# Designing an antibody against IbaG/YrbA

The target is the acid stress-induced BolA-like protein IbaG/YrbA from Pleionea mediterranea: MAPEEIKQILEQAFDGADVAADGDGSHFKVRLVSETFDGLRPVKKQQMVYQVLNDHIKSGAIHALSIETYTPQEWEKASKLQLG

The starting antibody Fv, numbered sequentially along each chain, is: VH: EVQLVESGGDLVKPGGSLKLSCAASGFTFSYRAMSWVRQTPDKRLEWVATILLSGSSTYYPDSVKGRFTISRDNAKNTLYLQMSSLKSEDSAMYYCARNSLFSPGTFDYWGQGTLVTVSA VL: DIVMTQSPSSLTVTAGEKVTMSCTSSQSIPENLDGNLYLTWYQQKPGQPPKVLIYWASKRDSGVPDRFTGSGSGTDFTLTISSVQAEDLAVYYCQNAGKGPLTFGGGTKLELK

Folding the sequences together gives this model.
């Protein structure tokens, strides 16, 4: 499974979200920025992403998945720490 | 399809001012840090400014600090660069650039650029 | 400031040859907790803006052919093209993407015979 396929699936499921995906064909990393995460606890945000990709995880197309979810405000704070 | 379209480049005299604009489309502009990067006539690349998502945080190298101001209007999907006290060494092609989500100091999309020439 | 130095300044090769170019930083390039180095390679074809090839020193950007390989750590980095194609005619830039001020190397120009 290619990272671009994961990116497209997540973009369709999270309308308006900014999505990045990377991986080596079995281990993948995703980063999502969306206002829809506002007020949600980390476990809930993780569950939302897992639910979208569940069939591919069960089939073994995704062996490992690292998920990072941010509101735009959280992402801005994270960006200050890296760029500052 | 991501597009960044710069405008406002011109010929100006030393000490002059210009304001550059960059119209963005094809992505959620307000979720991305944005930057200006310039390419001088000798083809060297120089980072000029970065602005974070809300516009409240800005970063500059010493070469332009105090003379250039980056700003954004998220309602209009537009990035700006106000340049003042221009010098001959500011002559360059100015690119509007989008910062990467995975590597925020990386510029993952660049416009075609707008040319600024500072000459007596 | 982290100074990025590239060598050679230019290369002339025949299509199909392997090409290696060097990028050296004056200080260690920062990394995140996962060990991802904030070192980026760009390709700039004639008349075009730069385009990302490699981020995190070794990760190919989406759509970048497998013939492009980035490697290195600390202060010494390389970009390798395993079999140069005609469309690879460009200038290649490395960049410190991890510590302000963000800085670029002077570029390596790849020319084809």

Every structure and binding effect described here is predicted by computation, not measured.

## Round 1

Problem: Heavy Pro104 rests against target Trp75, Gln82 and Leu83, and light Tyr38 against Gln82. What follows from mutating proline 104 to arginine and tyrosine 38 to proline?

Solution: Predicted binding is sharply reduced, and no reliable pose emerges. Arginine may suit this largely nonpolar patch poorly, or proline may distort the light loop.

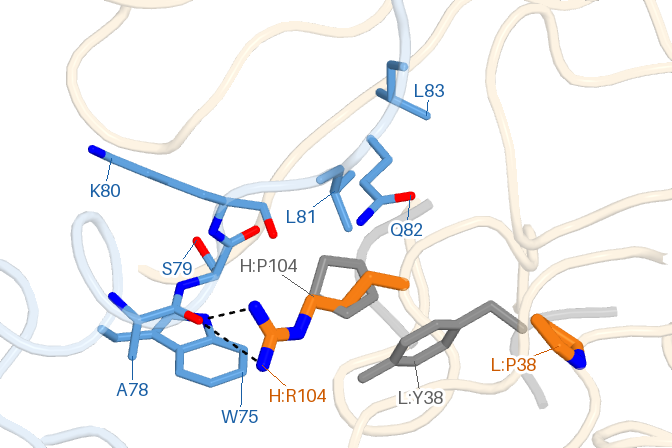
Heavy Arg104 and light Pro38 near target Trp75, Gln82 and Leu83, with old side chains gray, new ones orange and target residues blue. These views use one predicted model apiece and draw its polar contacts as dashes; the discussion ignores those that don't recur across predictions.

## Round 2

Problem: Heavy Tyr31 covers target Asp18, Val33 through Glu35, and Pro72; heavy Leu53 meets Pro72, Trp75 and Glu76; heavy Tyr59 meets Leu83 and Gly84. How do tyrosine 31 to histidine, leucine 53 to isoleucine and tyrosine 59 to leucine fare?

Solution: The variant is far inferior by the score, its placement uncertain. Smaller or differently branched side chains may fit less snugly.

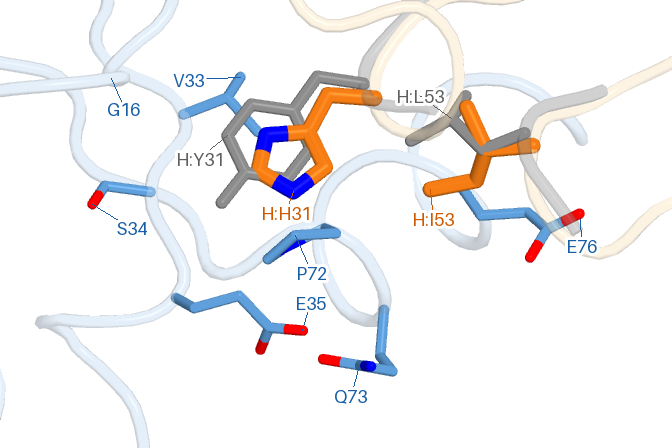
Heavy His31 and Ile53, overlaid on the earlier pose, near target Glu35, Pro72 and Glu76.

## Round 3

Problem: Heavy Tyr31 hydrogen-bonds to target Glu35's backbone, heavy Leu101 contacts Asp18 through Ala20 and Trp75, and light Tyr55 hydrogen-bonds to Asp22. What about tyrosine 31 to phenylalanine, leucine 101 to isoleucine and tyrosine 55 to glutamine?

Solution: This is a much poorer predicted binder, lacking a dependable pose. Losing both tyrosine hydroxyls could contribute.

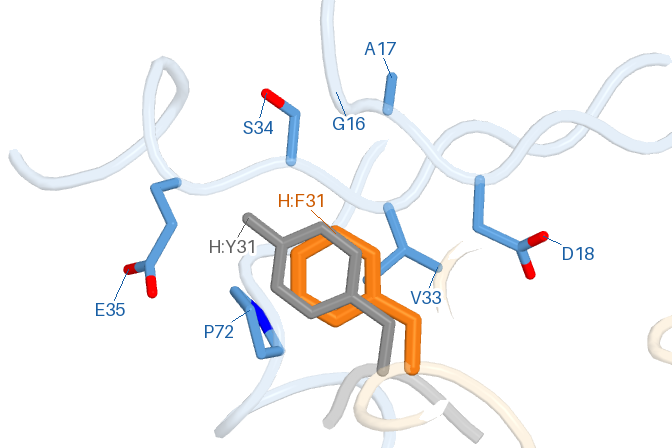
Heavy Phe31 beside target Asp18, Val33, Glu35 and Pro72.

## Round 4

Problem: Heavy Leu52 lies against target Glu76, Ser79 and Lys80, and light Tyr38 against Gln82. What do leucine 52 to tyrosine and tyrosine 38 to leucine do?

Solution: Predicted binding is reduced. Tyr52 additionally reaches target Leu83, but Leu38 loses Gln82, which may outweigh that gain.

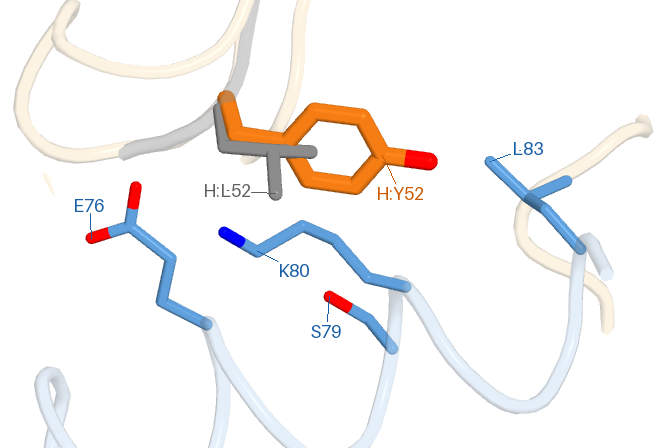
Heavy Tyr52 with target Glu76, Ser79, Lys80 and Leu83.

## Round 5

Problem: In the heavy chain, Ser57 grazes target Lys80, Tyr59 contacts Leu83 and Gly84, and Gly105 brushes Gln82 and Leu83. How do serine 57 to aspartate, tyrosine 59 to arginine and glycine 105 to arginine compare?

Solution: Predicted binding is essentially unchanged, so the starting design stays. Asp57 meets Lys80, and Arg105 contacts Leu83 and hydrogen-bonds to its backbone, perhaps compensating for Arg59's looser fit.

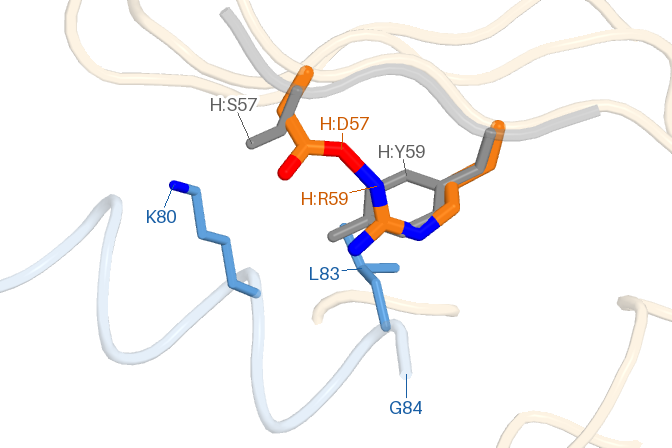
Heavy Arg59 and Asp57 near target Lys80, Leu83 and Gly84.

## Round 6

Problem: Heavy Thr28 hydrogen-bonds to target Gly16's backbone, heavy Ala33 makes no lasting contact, and heavy Pro104 meets Trp75, Gln82 and Leu83. What comes of threonine 28 to isoleucine, alanine 33 to valine and proline 104 to valine?

Solution: Predicted binding is improved, making this the best design so far. Ile28 spreads across Gly16 through Asp18, Val33 skims Ser79 and Leu83, and Val104 retains Gln82 and Leu83. Added nonpolar contact plausibly helps, though the credit is shared.

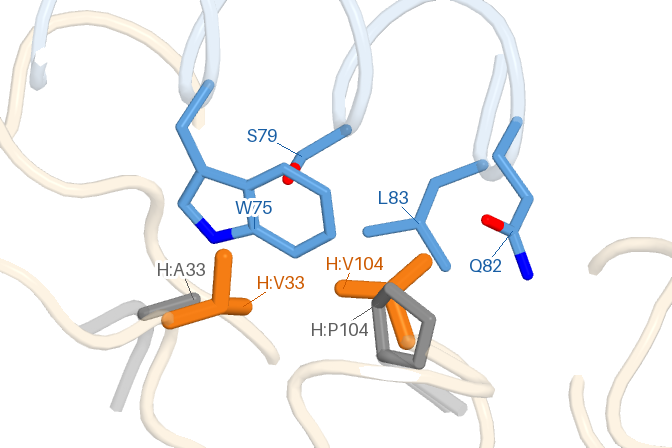
Heavy Val104 and Val33 with target Trp75, Ser79, Gln82 and Leu83.

## Round 7

Problem: Heavy Gly55 grazes target Glu76, heavy Ser103 grazes Gln82, and light Trp56 leans on Lys29. What happens with glycine 55 to proline, serine 103 to threonine and tryptophan 56 to proline?

Solution: The result is far inferior by the score. The pose shifts, neither proline holds the target, and heavy Ile28 loses Gly16 and Ala17. The prolines may reshape their loops.

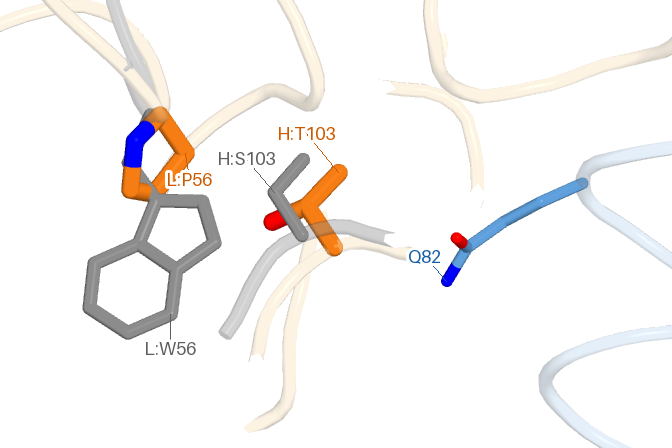
Light Pro56 and heavy Thr103 with target Gln82, the old binder overlaid on the new pose.

## Round 8

Problem: Heavy Arg32 forms a salt bridge with target Asp18, heavy Tyr59 contacts Leu83, and light Arg60 brushes Asp22. What about arginine 32 to aspartate, tyrosine 59 to valine and arginine 60 to phenylalanine?

Solution: Predicted binding is greatly reduced. Asp32 faces Asp18, probably turning attraction into repulsion, while Val59 falls short of Leu83. Phe60 still only skims Asp22.

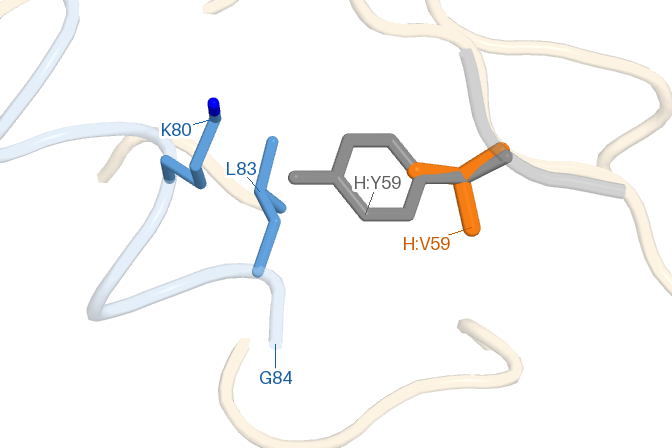
Heavy Val59 near target Lys80, Leu83 and Gly84.

## Round 9

Problem: Heavy Leu53 nestles against target Pro72, Trp75 and Glu76, while heavy Ser57 grazes Lys80. How do leucine 53 to methionine and serine 57 to aspartate fare?

Solution: They give a much poorer predicted binder. Met53 loses Pro72; Asp57 pairs with Lys80 but approaches the like-charged Glu76. Asp57's tolerance in round 5 casts suspicion on methionine, although the backgrounds differ.

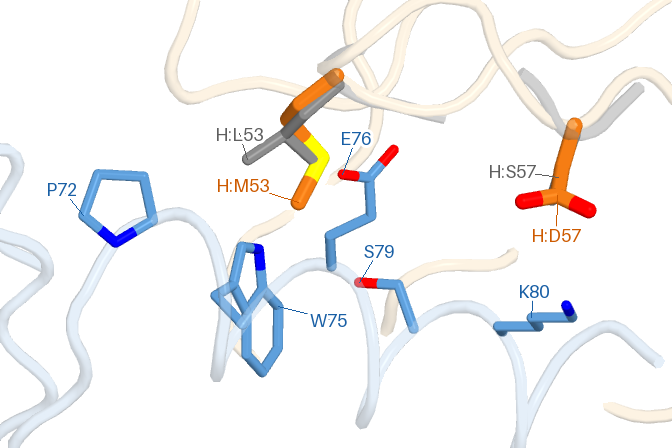
Heavy Met53 and Asp57 with target Pro72, Trp75, Glu76 and Lys80.

## Round 10

Problem: Heavy Leu101 and Phe102 together cover target Asp18 through Asp22, and light Tyr55 hydrogen-bonds to Asp22. What follows from leucine 101 to aspartate, phenylalanine 102 to glutamate and tyrosine 55 to histidine?

Solution: Predicted binding is severely reduced, with no trustworthy pose. Burying acids against a strand that is already acidic is probably costly.

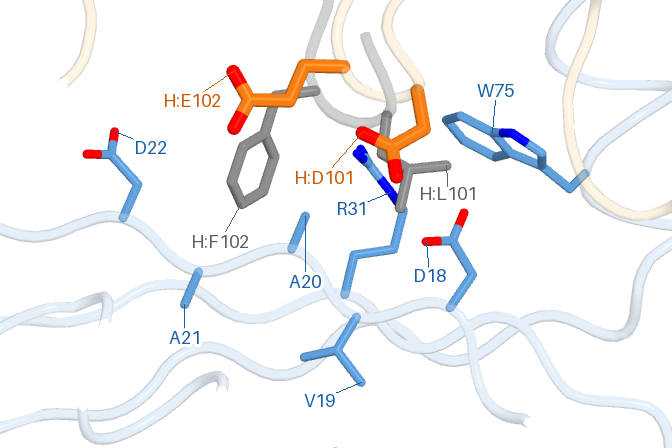
Heavy Asp101 and Glu102 near target Asp18, Ala20, Asp22 and Arg31.

## Round 11

Problem: Heavy Tyr31 spans target Asp18 and Val33 through Glu35, heavy Phe102 covers Ala20 through Asp22 and Lys29 through Arg31, and light Tyr55 bonds to Asp22. What do tyrosine 31 to arginine, phenylalanine 102 to histidine and tyrosine 55 to phenylalanine do?

Solution: The variant is far inferior by the score and docks differently. Arg31 lands near the like-charged target Lys7, His102 moves toward Ser66 through Glu68, and Phe55 meets Lys29. The original anchors appear lost.

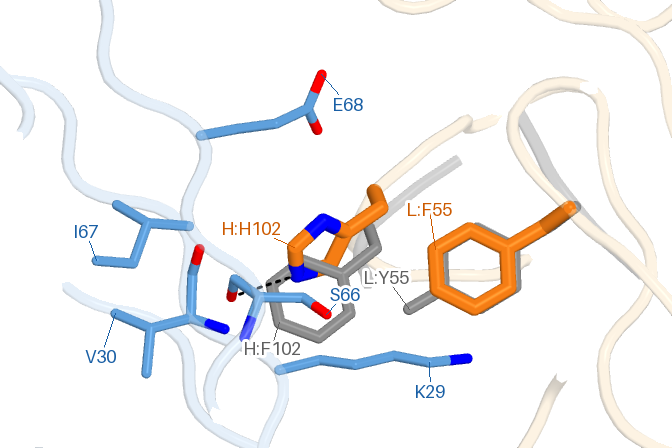
Heavy His102 and light Phe55 with target Lys29, Ser66 and Glu68, the old binder overlaid on the new pose.

## Round 12

Problem: Light Asn32 and Leu33 make no lasting contact, while light Lys59 forms a salt bridge with target Asp22. What about asparagine 32 to aspartate, leucine 33 to lysine and lysine 59 to arginine?

Solution: This better predicted binder becomes the best design so far. Asp32 grazes Lys29, and Lys33 pairs with Glu68 despite nearby Lys29. Arg59 keeps its salt bridge and presses against Asp22, as light Tyr55 and Trp56 now do. Closer charge matching may explain the gain.

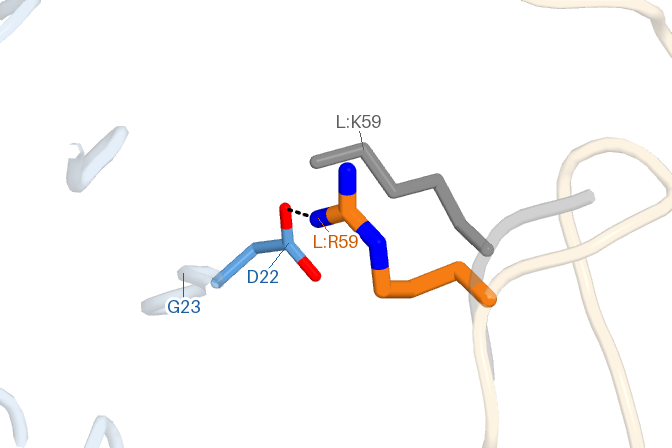
Light Arg59 beside target Asp22 and Gly23.

## Round 13

Problem: Heavy Phe102 covers target Ala20 through Asp22 and Lys29 through Arg31, while light Gly100 brushes Leu83. How do phenylalanine 102 to leucine and glycine 100 to leucine compare?

Solution: Superior by the score, this is now the best design so far. Leu102 covers only Ala20, but its backbone hydrogen-bonds to Arg31. Leu100 settles against Leu83, and heavy Val104 gains Trp75 and Ser79. Closer packing along that helix may outweigh the lost ring.

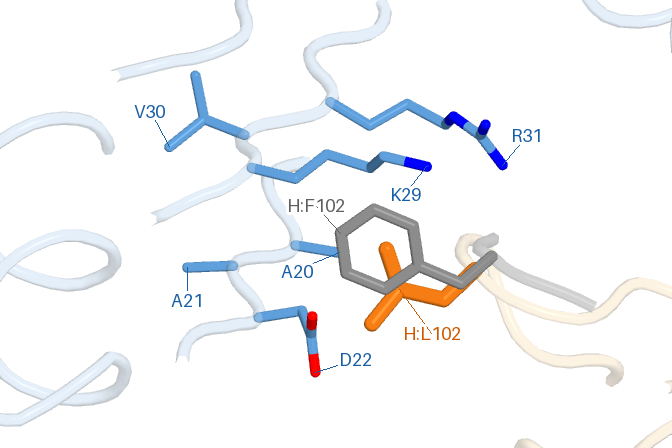
Heavy Leu102 near target Ala20, Asp22, Lys29 and Arg31.

## Round 14

Problem: Heavy Leu53 meets target Pro72, Trp75 and Glu76, while heavy Tyr59 and light Leu100 touch Leu83. What comes of leucine 53 to phenylalanine, tyrosine 59 to threonine and leucine 100 to tyrosine?

Solution: Predicted binding is much reduced. Tyr100 keeps Leu83, but Thr59 loses it, and Phe53 gives up Trp75 and a backbone hydrogen bond to Glu76. Both losses probably loosen the fit.

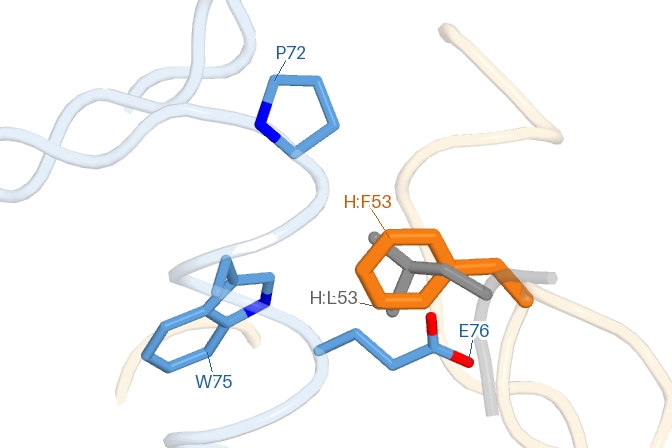
Heavy Phe53 with target Pro72, Trp75 and Glu76.

## Round 15

Problem: Heavy Ile28 lies along target Gly16 through Asp18, and heavy Leu102 contacts Ala20 and bonds to Arg31. What happens with isoleucine 28 to valine and leucine 102 to glutamate?

Solution: This is a far poorer predicted binder. Val28 merely skims Gly16. Glu102 keeps leucine's contacts, so any cost there may come from burying a charge.

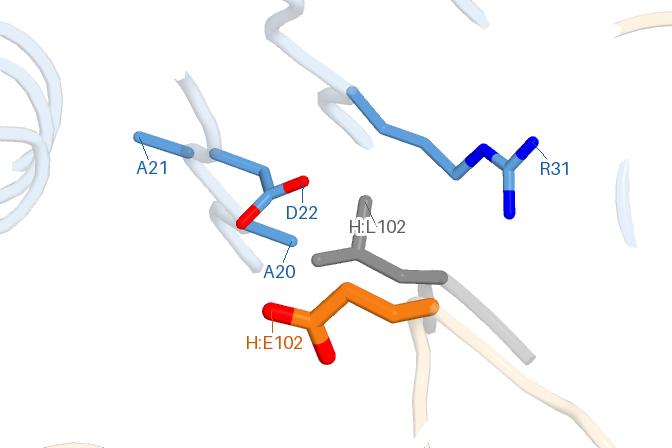
Heavy Glu102 near target Ala20, Asp22 and Arg31.

## What this target wants

The overall best, far superior to the start by the score and with a confidently predicted interface, carries the mutations of rounds 6, 12 and 13: VH: EVQLVESGGDLVKPGGSLKLSCAASGFIFSYRVMSWVRQTPDKRLEWVATILLSGSSTYYPDSVKGRFTISRDNAKNTLYLQMSSLKSEDSAMYYCARNSLLSVGTFDYWGQGTLVTVSA VL: DIVMTQSPSSLTVTAGEKVTMSCTSSQSIPEDKDGNLYLTWYQQKPGQPPKVLIYWASRRDSGVPDRFTGSGSGTDFTLTISSVQAEDLAVYYCQNAGKLPLTFGGGTKLELK

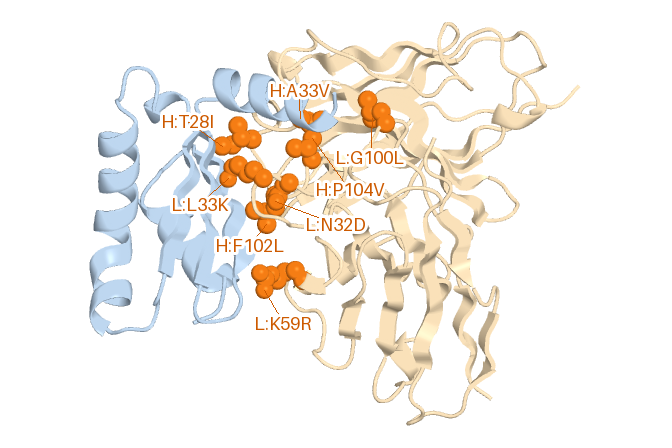
The final complex, target pale blue and binder pale orange, with mutated side chains as orange spheres.

Mutations always came in groups, so individual preferences are inferred. Along the target's strands and adjoining loop, the predictions favor heavy Ile28, Tyr31, Leu101 and Leu102. Along the helix from Pro72 to Leu83, they favor nonpolar heavy Leu52, Leu53 and Val104 and light Leu100, alongside heavy Tyr59 and light Tyr38, with heavy Ser54 and Ser56 hydrogen-bonding to Glu76.

They also favor complementary polar partners: heavy Arg32 for target Asp18, light Arg59 and Tyr55 for Asp22, light Asp34 for Lys29, and light Lys33 for Glu68. They disfavor acids at heavy 32, 101 and 102, new prolines in the binding loops, shorter side chains at heavy 59, and replacing heavy Tyr31, heavy Leu53 or light Tyr55.